Client: The target is the cob(I)yrinic acid a,c-diamide adenosyltransferase from Bacillaceae, an enzyme of vitamin B12 metabolism. Its sequence: MRLYTRTGDEGMTRVKGGKKAKDSVRVEAYGSCDELNCFVGRAVSLLTQTEHLDIRDDLTAIQHEIFDCASDLSNIRESAVFKVKKDRIDKLETLIDTYQKEVRQMNGSVTFPAPAQELVLCASIAKRIERKITTLHKEEQINEIVLAYMNRLSDLLNISAKVVSVRGNAG
The starting binder is a nanobody of 116 residues, numbered straight along the chain: EVQLVESGGGLVQAGGSLRLFCAASGFTFSDYWMAWLRQAPGKRREWVALIYPDGEIYYADSVKDRFTISRDNAKNTVSLQMNSLKPEDTAIYFCARKGPLSPLLWGQGTQVTVSS
Where does it sit?

Consultant: Mostly on target helices. One stretch, T50 to E65, carries several acids (E51, D54, D57, D58, E65) beside greasy residues (L53, A61, I62). K91, T94, L95 and T98 line a neighboring helix, and M106, N107 and V166 to A170 form a separate edge.

On the binder, CDR3 supplies K98, which forms a salt bridge with target D58, then L101 and P103. CDR2 supplies Y52, Y58 and Y59, and CDR1 supplies W33. From the framework, W47 packs on target E51 and D54, while R44 packs on M106 and A170 and hydrogen-bonds to the backbone of N107 and V166. All of this is computed, not measured: models build the complexes, and the verdicts on binding come from scoring those models.

Client: Take the starting design as the template, then. What does the double variant Y58F/L101F do?

Consultant: In the template, Y58 in CDR2 packs on target L53. L101 in CDR3 packs on D58, A61 and I62, and its backbone hydrogen-bonds to D58. The variant scores far below the template, which stays as it is. The model can't place either new side chain with confidence. Both mutations keep a greasy character, so loss of greasiness is an unlikely cause, but the pair alone can't say which one does the harm.

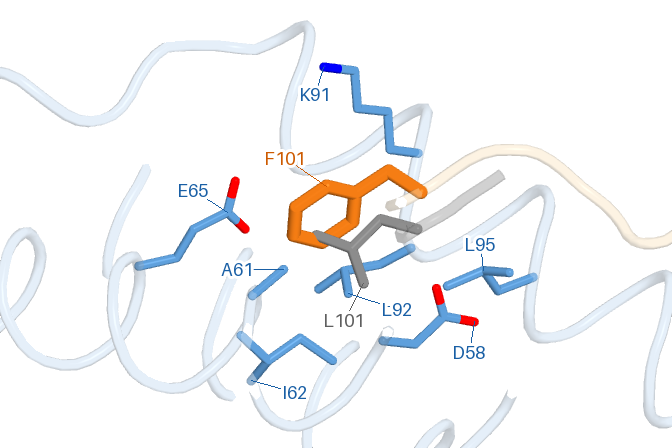
L101F in close-up, with the old side chain gray, the new one orange and target residues such as D58, A61, I62 and L95 blue. In every panel, a dashed line is a polar contact in that particular model; the description keeps to bonds found in a majority of the models.

Client: And Y52N, on the same template?

Consultant: Y52, in CDR2, packs on target D57 and hydrogen-bonds to it. Asparagine is still polar but much smaller. This variant is far less likely to bind, by the model, so tyrosine stays. N52 keeps no lasting contact with the target. A likely reason is reach: the shorter side chain has no ring to lay against D57.

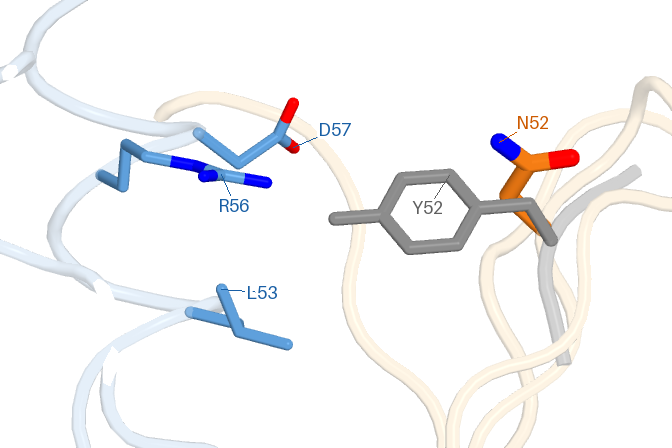
Y52N in close-up, with target residues L53, R56 and D57.

Client: Next, Y58H/L101Y. Position 58 gets a smaller, polar ring and position 101 a large one with a hydroxyl.

Consultant: The old contacts are those already described: Y58 on L53, and L101 on D58, A61 and I62. The pair brings a predicted loss, a clear one, and neither mutation is carried forward. Yet the contacts look richer. H58 still packs on L53. Y101 keeps its backbone bond to D58, reaches I62, E65, K91 and L95, and adds a hydrogen bond to E65, while R44 now also packs on R167. Perhaps the bulkier ring costs more to fit than its new contacts repay, though the pair doesn't show which mutation is to blame.

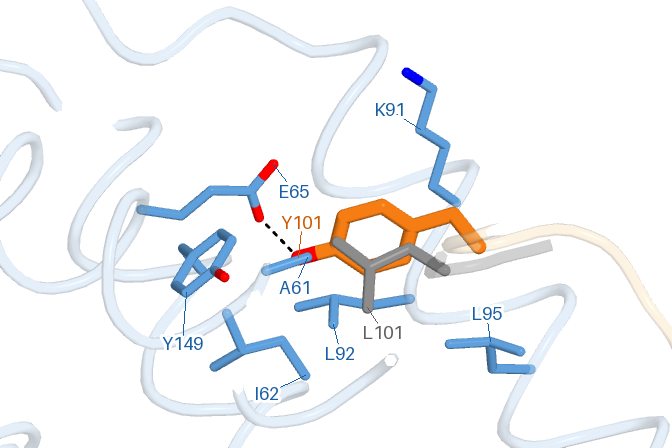
L101Y in close-up, with target residues A61, I62, E65, K91 and L95 among those drawn.

Client: What about L101F by itself?

Consultant: Here the leucine that packs on D58, A61 and I62 is the only thing that changes. The variant falls far below the template, which again stands. So phenylalanine at 101 is enough for a large predicted loss without any help from position 58. F101 has no confident placement. Since it is as greasy as leucine, its extra size is the likelier problem.

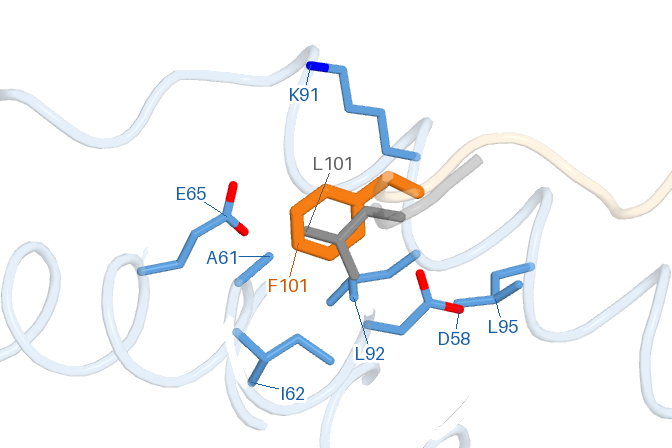
L101F on its own in close-up, with target residues D58, A61, I62, E65 and L95 among those drawn.

Client: Now Y58V/P103I, which puts branched aliphatic side chains at both positions.

Consultant: Y58 packs on target L53, and P103, near the end of CDR3, packs on T94 and T98. The variant scores below the template, so both original residues remain. The contacts don't explain it: V58 still packs on L53, and I103 still packs on T94 and T98. Nor can the loss be assigned to one mutation.

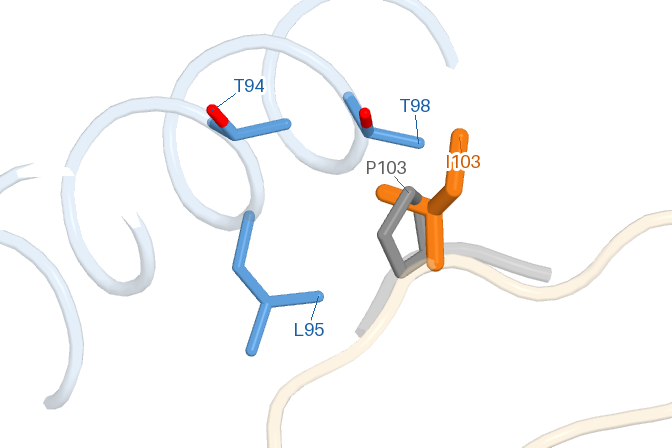
P103I in close-up, with target residues T94, L95 and T98.

Client: Back to position 52, with Y52P?

Consultant: The tyrosine's hydrogen bond and packing on D57 are again at stake. Proline there is predicted to be damaging, and the template keeps Y52. P52 makes no steady contact with the target, and W33 in CDR1 also stops packing on D54. Proline's side chain can't form a hydrogen bond, which plausibly accounts for part of the loss.

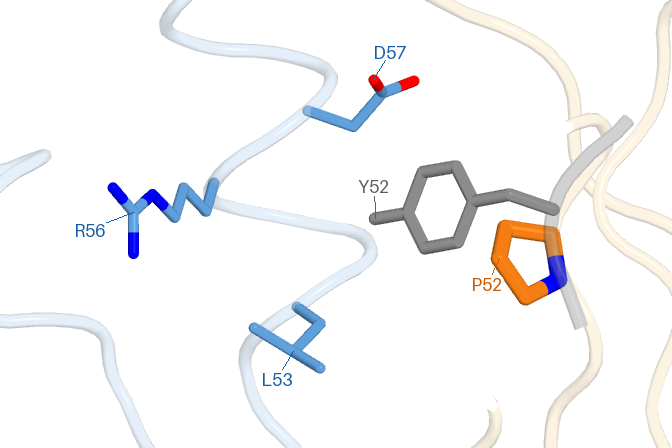
Y52P in close-up, with target residues L53, R56 and D57.

Client: K98Y/L101R removes a positive charge at one CDR3 position and adds one at another. How does it do?

Consultant: K98 packs on target D54 and forms the salt bridge with D58, next to where L101 sits. The predicted loss is large, and the template is unchanged. Neither Y98 nor R101 is placed with confidence. Losing the lysine's charge opposite D58 may well matter, but the two mutations come together and their shares can't be separated.

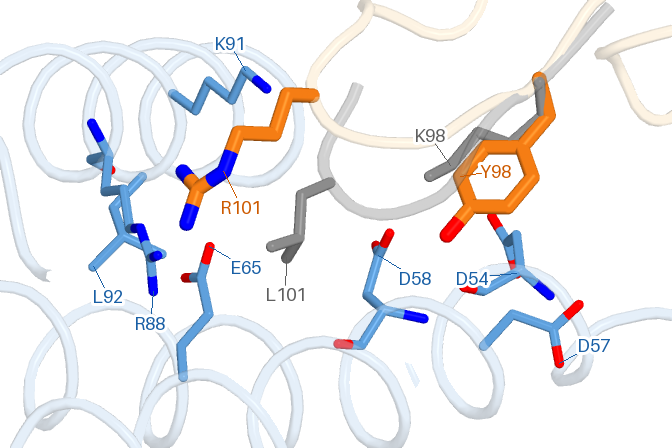
K98Y/L101R laid onto the earlier design's pose, with target residues D54, D57, D58 and E65 among those drawn.

Client: In CDR1, W33H?

Consultant: W33 packs on target D54. Histidine is predicted to be tolerated: the variant scores level with the template, so the tryptophan is kept. H33 turns to D57 instead, packing on it and hydrogen-bonding to it. One polar contact seems to stand in for the tryptophan's packing, which suggests that the large ring isn't essential here.

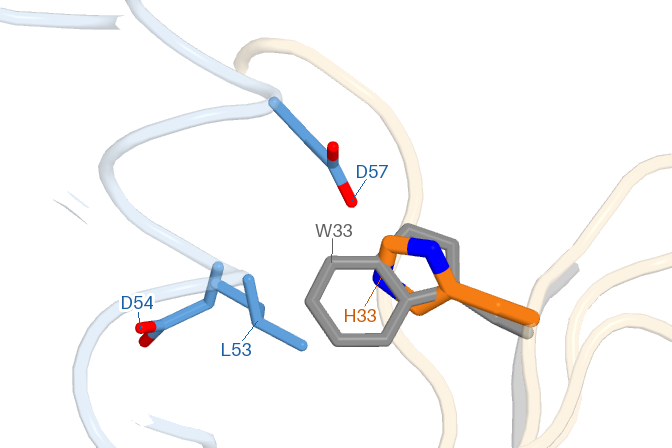
W33H in close-up, with target residues L53, D54 and D57.

Client: And the same W33H joined by L101D?

Consultant: W33 packs on D54, and L101 is the leucine between D58, A61 and I62. This variant is far less likely to bind, by the model, and is dropped. Neither new side chain has a confident position. W33H is neutral alone, so most of the loss probably comes with L101D. That makes sense chemically, because it sets a negative charge beside D58 and E65.

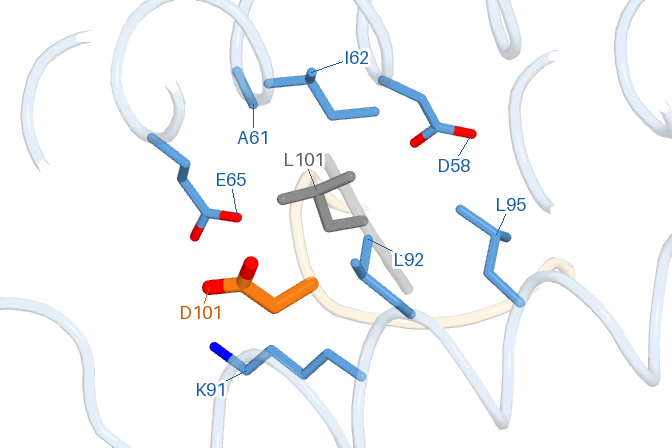
L101D laid onto the earlier design's pose, with target residues D58, A61, I62 and E65 among those drawn.

Client: Now Y58H without any partner.

Consultant: Y58 packs on target L53. The single mutation is predicted to be advantageous, and Y58H joins the template. H58 packs on L53 just as the tyrosine does, so the contacts don't explain the gain. The result does shed light on the earlier Y58H/L101Y variant: with histidine favorable alone, the loss there most likely comes from tyrosine at 101.

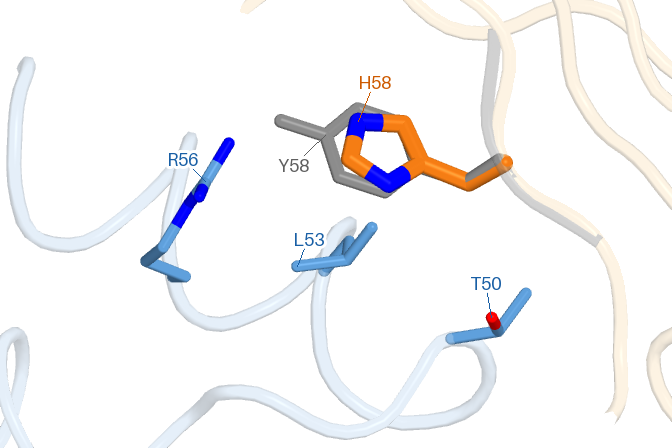
Y58H in close-up, with target residues T50, L53 and R56.

Client: On that new template, Y52S/P103T?

Consultant: Y52 now hydrogen-bonds to both R56 and D57 and packs on D57, while P103 packs on T94 and T98. The variant scores far below the template, which keeps both residues. Neither S52 nor T103 is confidently placed. Serine is too small to replace the tyrosine's ring, which fits the losses with asparagine and proline at 52, but the part played by P103T remains unknown.

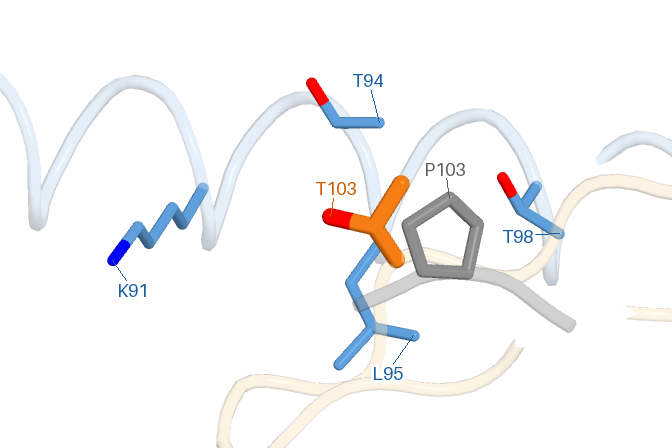
P103T in close-up, with target residues K91, T94, L95 and T98.

Client: H58A, then, trimming the new histidine to a methyl group?

Consultant: H58 packs on target L53. Cutting it back brings a large predicted loss, so histidine stays in the template. A58 only grazes L53. The likely reason is size, since alanine has too little side chain to cover that leucine.

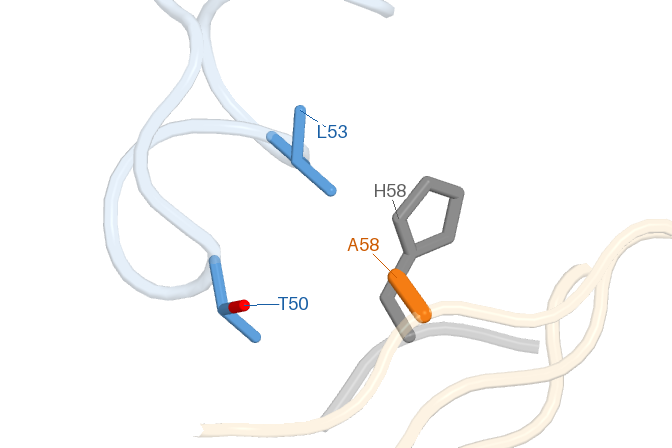
H58A in close-up, with target residues T50 and L53.

Client: W33M swaps an aromatic ring for a flexible, greasy chain. What happens?

Consultant: In the current template W33 packs on D54 and hydrogen-bonds to D57. The variant scores above it, and W33M is carried forward. That is not what the contacts would suggest, because M33 makes only slight contact with D54 and has no hydrogen bond to D57. They leave the gain unexplained, though like W33H it indicates that tryptophan isn't required.

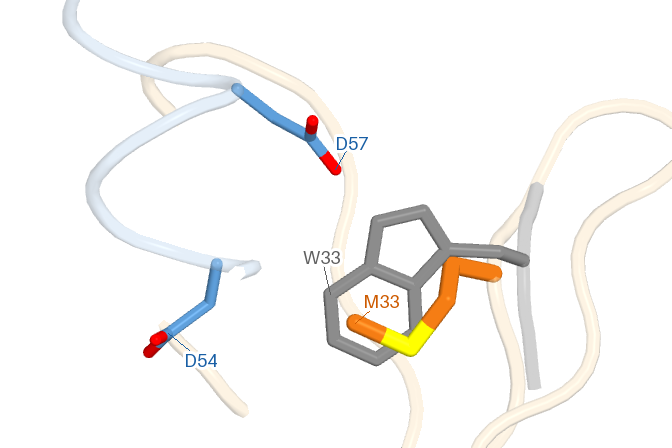
W33M in close-up, with target residues D54 and D57.

Client: Y59N, next door to H58?

Consultant: Y59 hydrogen-bonds to target T50 through its backbone, not its side chain. The model sees no real difference between variant and template, so Y59 simply stays. N59 makes the same backbone bond. That is probably why the exchange is harmless: the contact doesn't depend on the side chain.

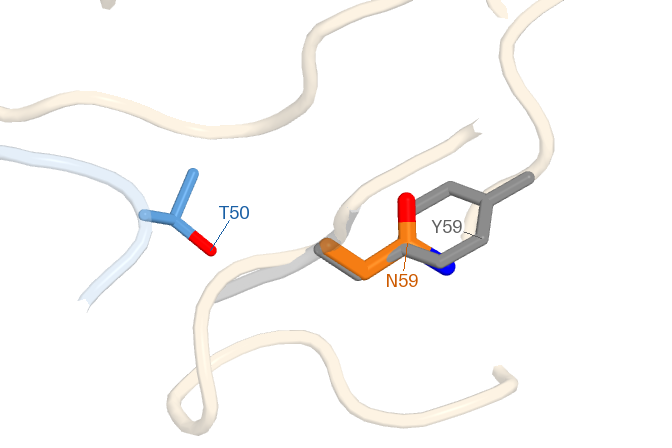
Y59N in close-up, with target residue T50.

Client: P100L/P103I takes two prolines out of CDR3. The result?

Consultant: P100 lies lightly against D57, D58 and A61, and P103 packs on T94 and T98. The double variant is predicted to be strongly damaging, and the template keeps both prolines. Neither L100 nor I103 gets a confident placement. Prolines stiffen a loop, so losing two may leave CDR3 less settled, but the pair doesn't reveal which one matters more.

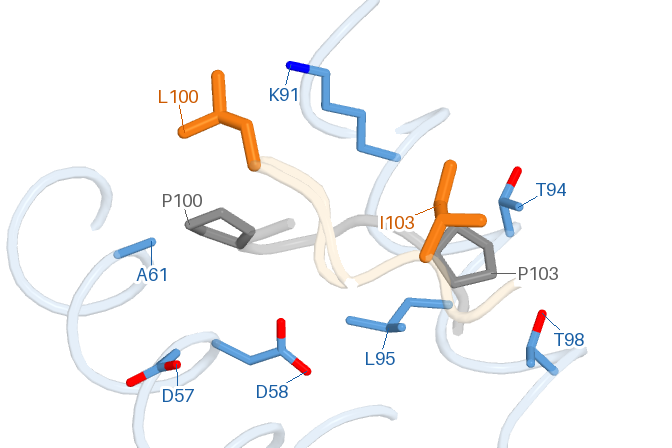
P100L/P103I laid onto the earlier design's pose, with target residues D57, D58, A61, T94 and T98 among those drawn.

Client: L101Q is close to leucine in length, but polar. Does that work?

Consultant: L101 now packs on D58, A61, I62 and E65, with its backbone bonded to D58. Glutamine scores below it, so leucine remains. Q101 keeps the backbone bond, packs on A61, I62 and L95, and gains a hydrogen bond to E65. Even so, a polar group among greasy neighbors probably pays a price that the new bond doesn't cover.

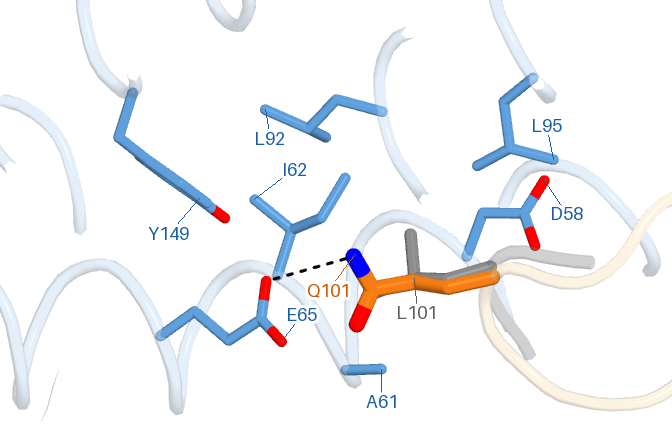
L101Q in close-up, with target residues D58, A61, I62, E65 and L95 among those drawn.

Client: And G99A/S102T, two small enlargements on either side of P100 and L101?

Consultant: G99 just brushes target D58, and S102 does the same with D58 and L95. The variant is more likely to bind than the template, by the model, and both mutations are adopted. A99 and T102 touch the target as lightly as before, while P100 now packs on D57. The added methyl groups may help the loop hold its shape, but that is only an inference, and the pair isn't split.

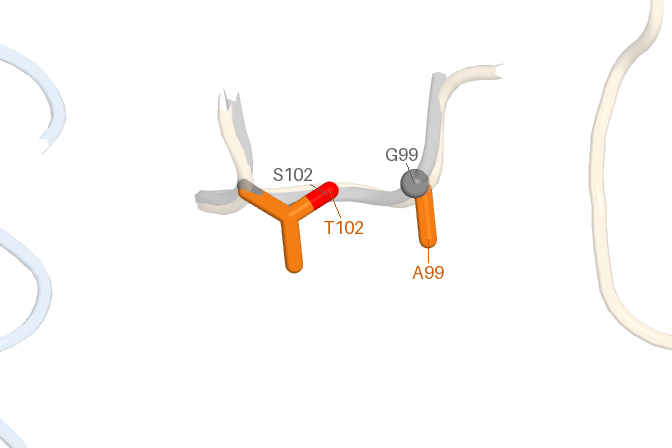
G99A/S102T in close-up, where no target residue is close enough to be drawn.

Client: Which design comes out best overall?

Consultant: The current template, which carries W33M/Y58H/G99A/S102T and scores far above the starting design. Its predicted interface is confident: EVQLVESGGGLVQAGGSLRLFCAASGFTFSDYMMAWLRQAPGKRREWVALIYPDGEIHYADSVKDRFTISRDNAKNTVSLQMNSLKPEDTAIYFCARKAPLTPLLWGQGTQVTVSS

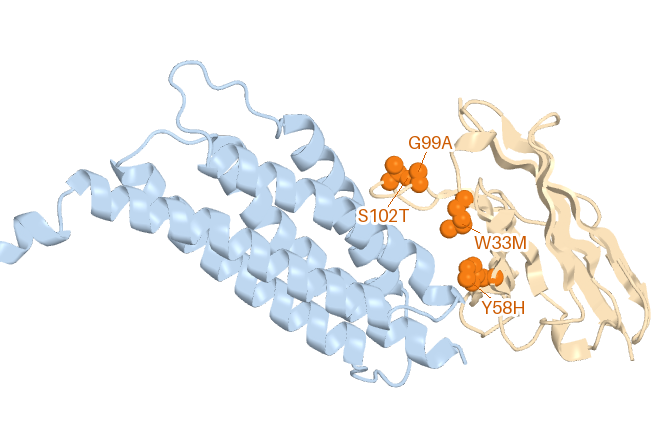
The whole final complex, with the target pale blue, the binder pale orange and the side chains that differ from the start shown as orange spheres.

Client: What, then, does this target want from a binder?

Consultant: The predictions favor a CDR3 anchored by leucine at 101, greasy and of moderate size, against D58, A61 and I62. Phenylalanine and glutamine lose there on their own, and tyrosine, aspartate and arginine lose in pairs. Avoid extra bulk, polarity or charge at that position, even when it offers a new bond to E65.

At 52, keep tyrosine, whose ring and hydroxyl suit D57 and R56; asparagine and proline both lose alone. At 58, the side chain needs enough body to cover L53. Histidine is favored over tyrosine, and alanine is too small. Position 33 is more forgiving, with methionine favored and histidine about equal to tryptophan. At 59 the backbone does the work, so asparagine is tolerated.

Other advice is less certain. A positive charge at 98 suits D54 and D58, but its removal is tested only alongside L101R. Proline at 103 suits T94 and T98, and every variant that replaces it loses, though always with a second mutation. Alanine at 99 and threonine at 102 are favored as a pair. R44 and W47 hold their contacts in the final model but are never varied, so keeping them is a sensible default, not a tested lesson.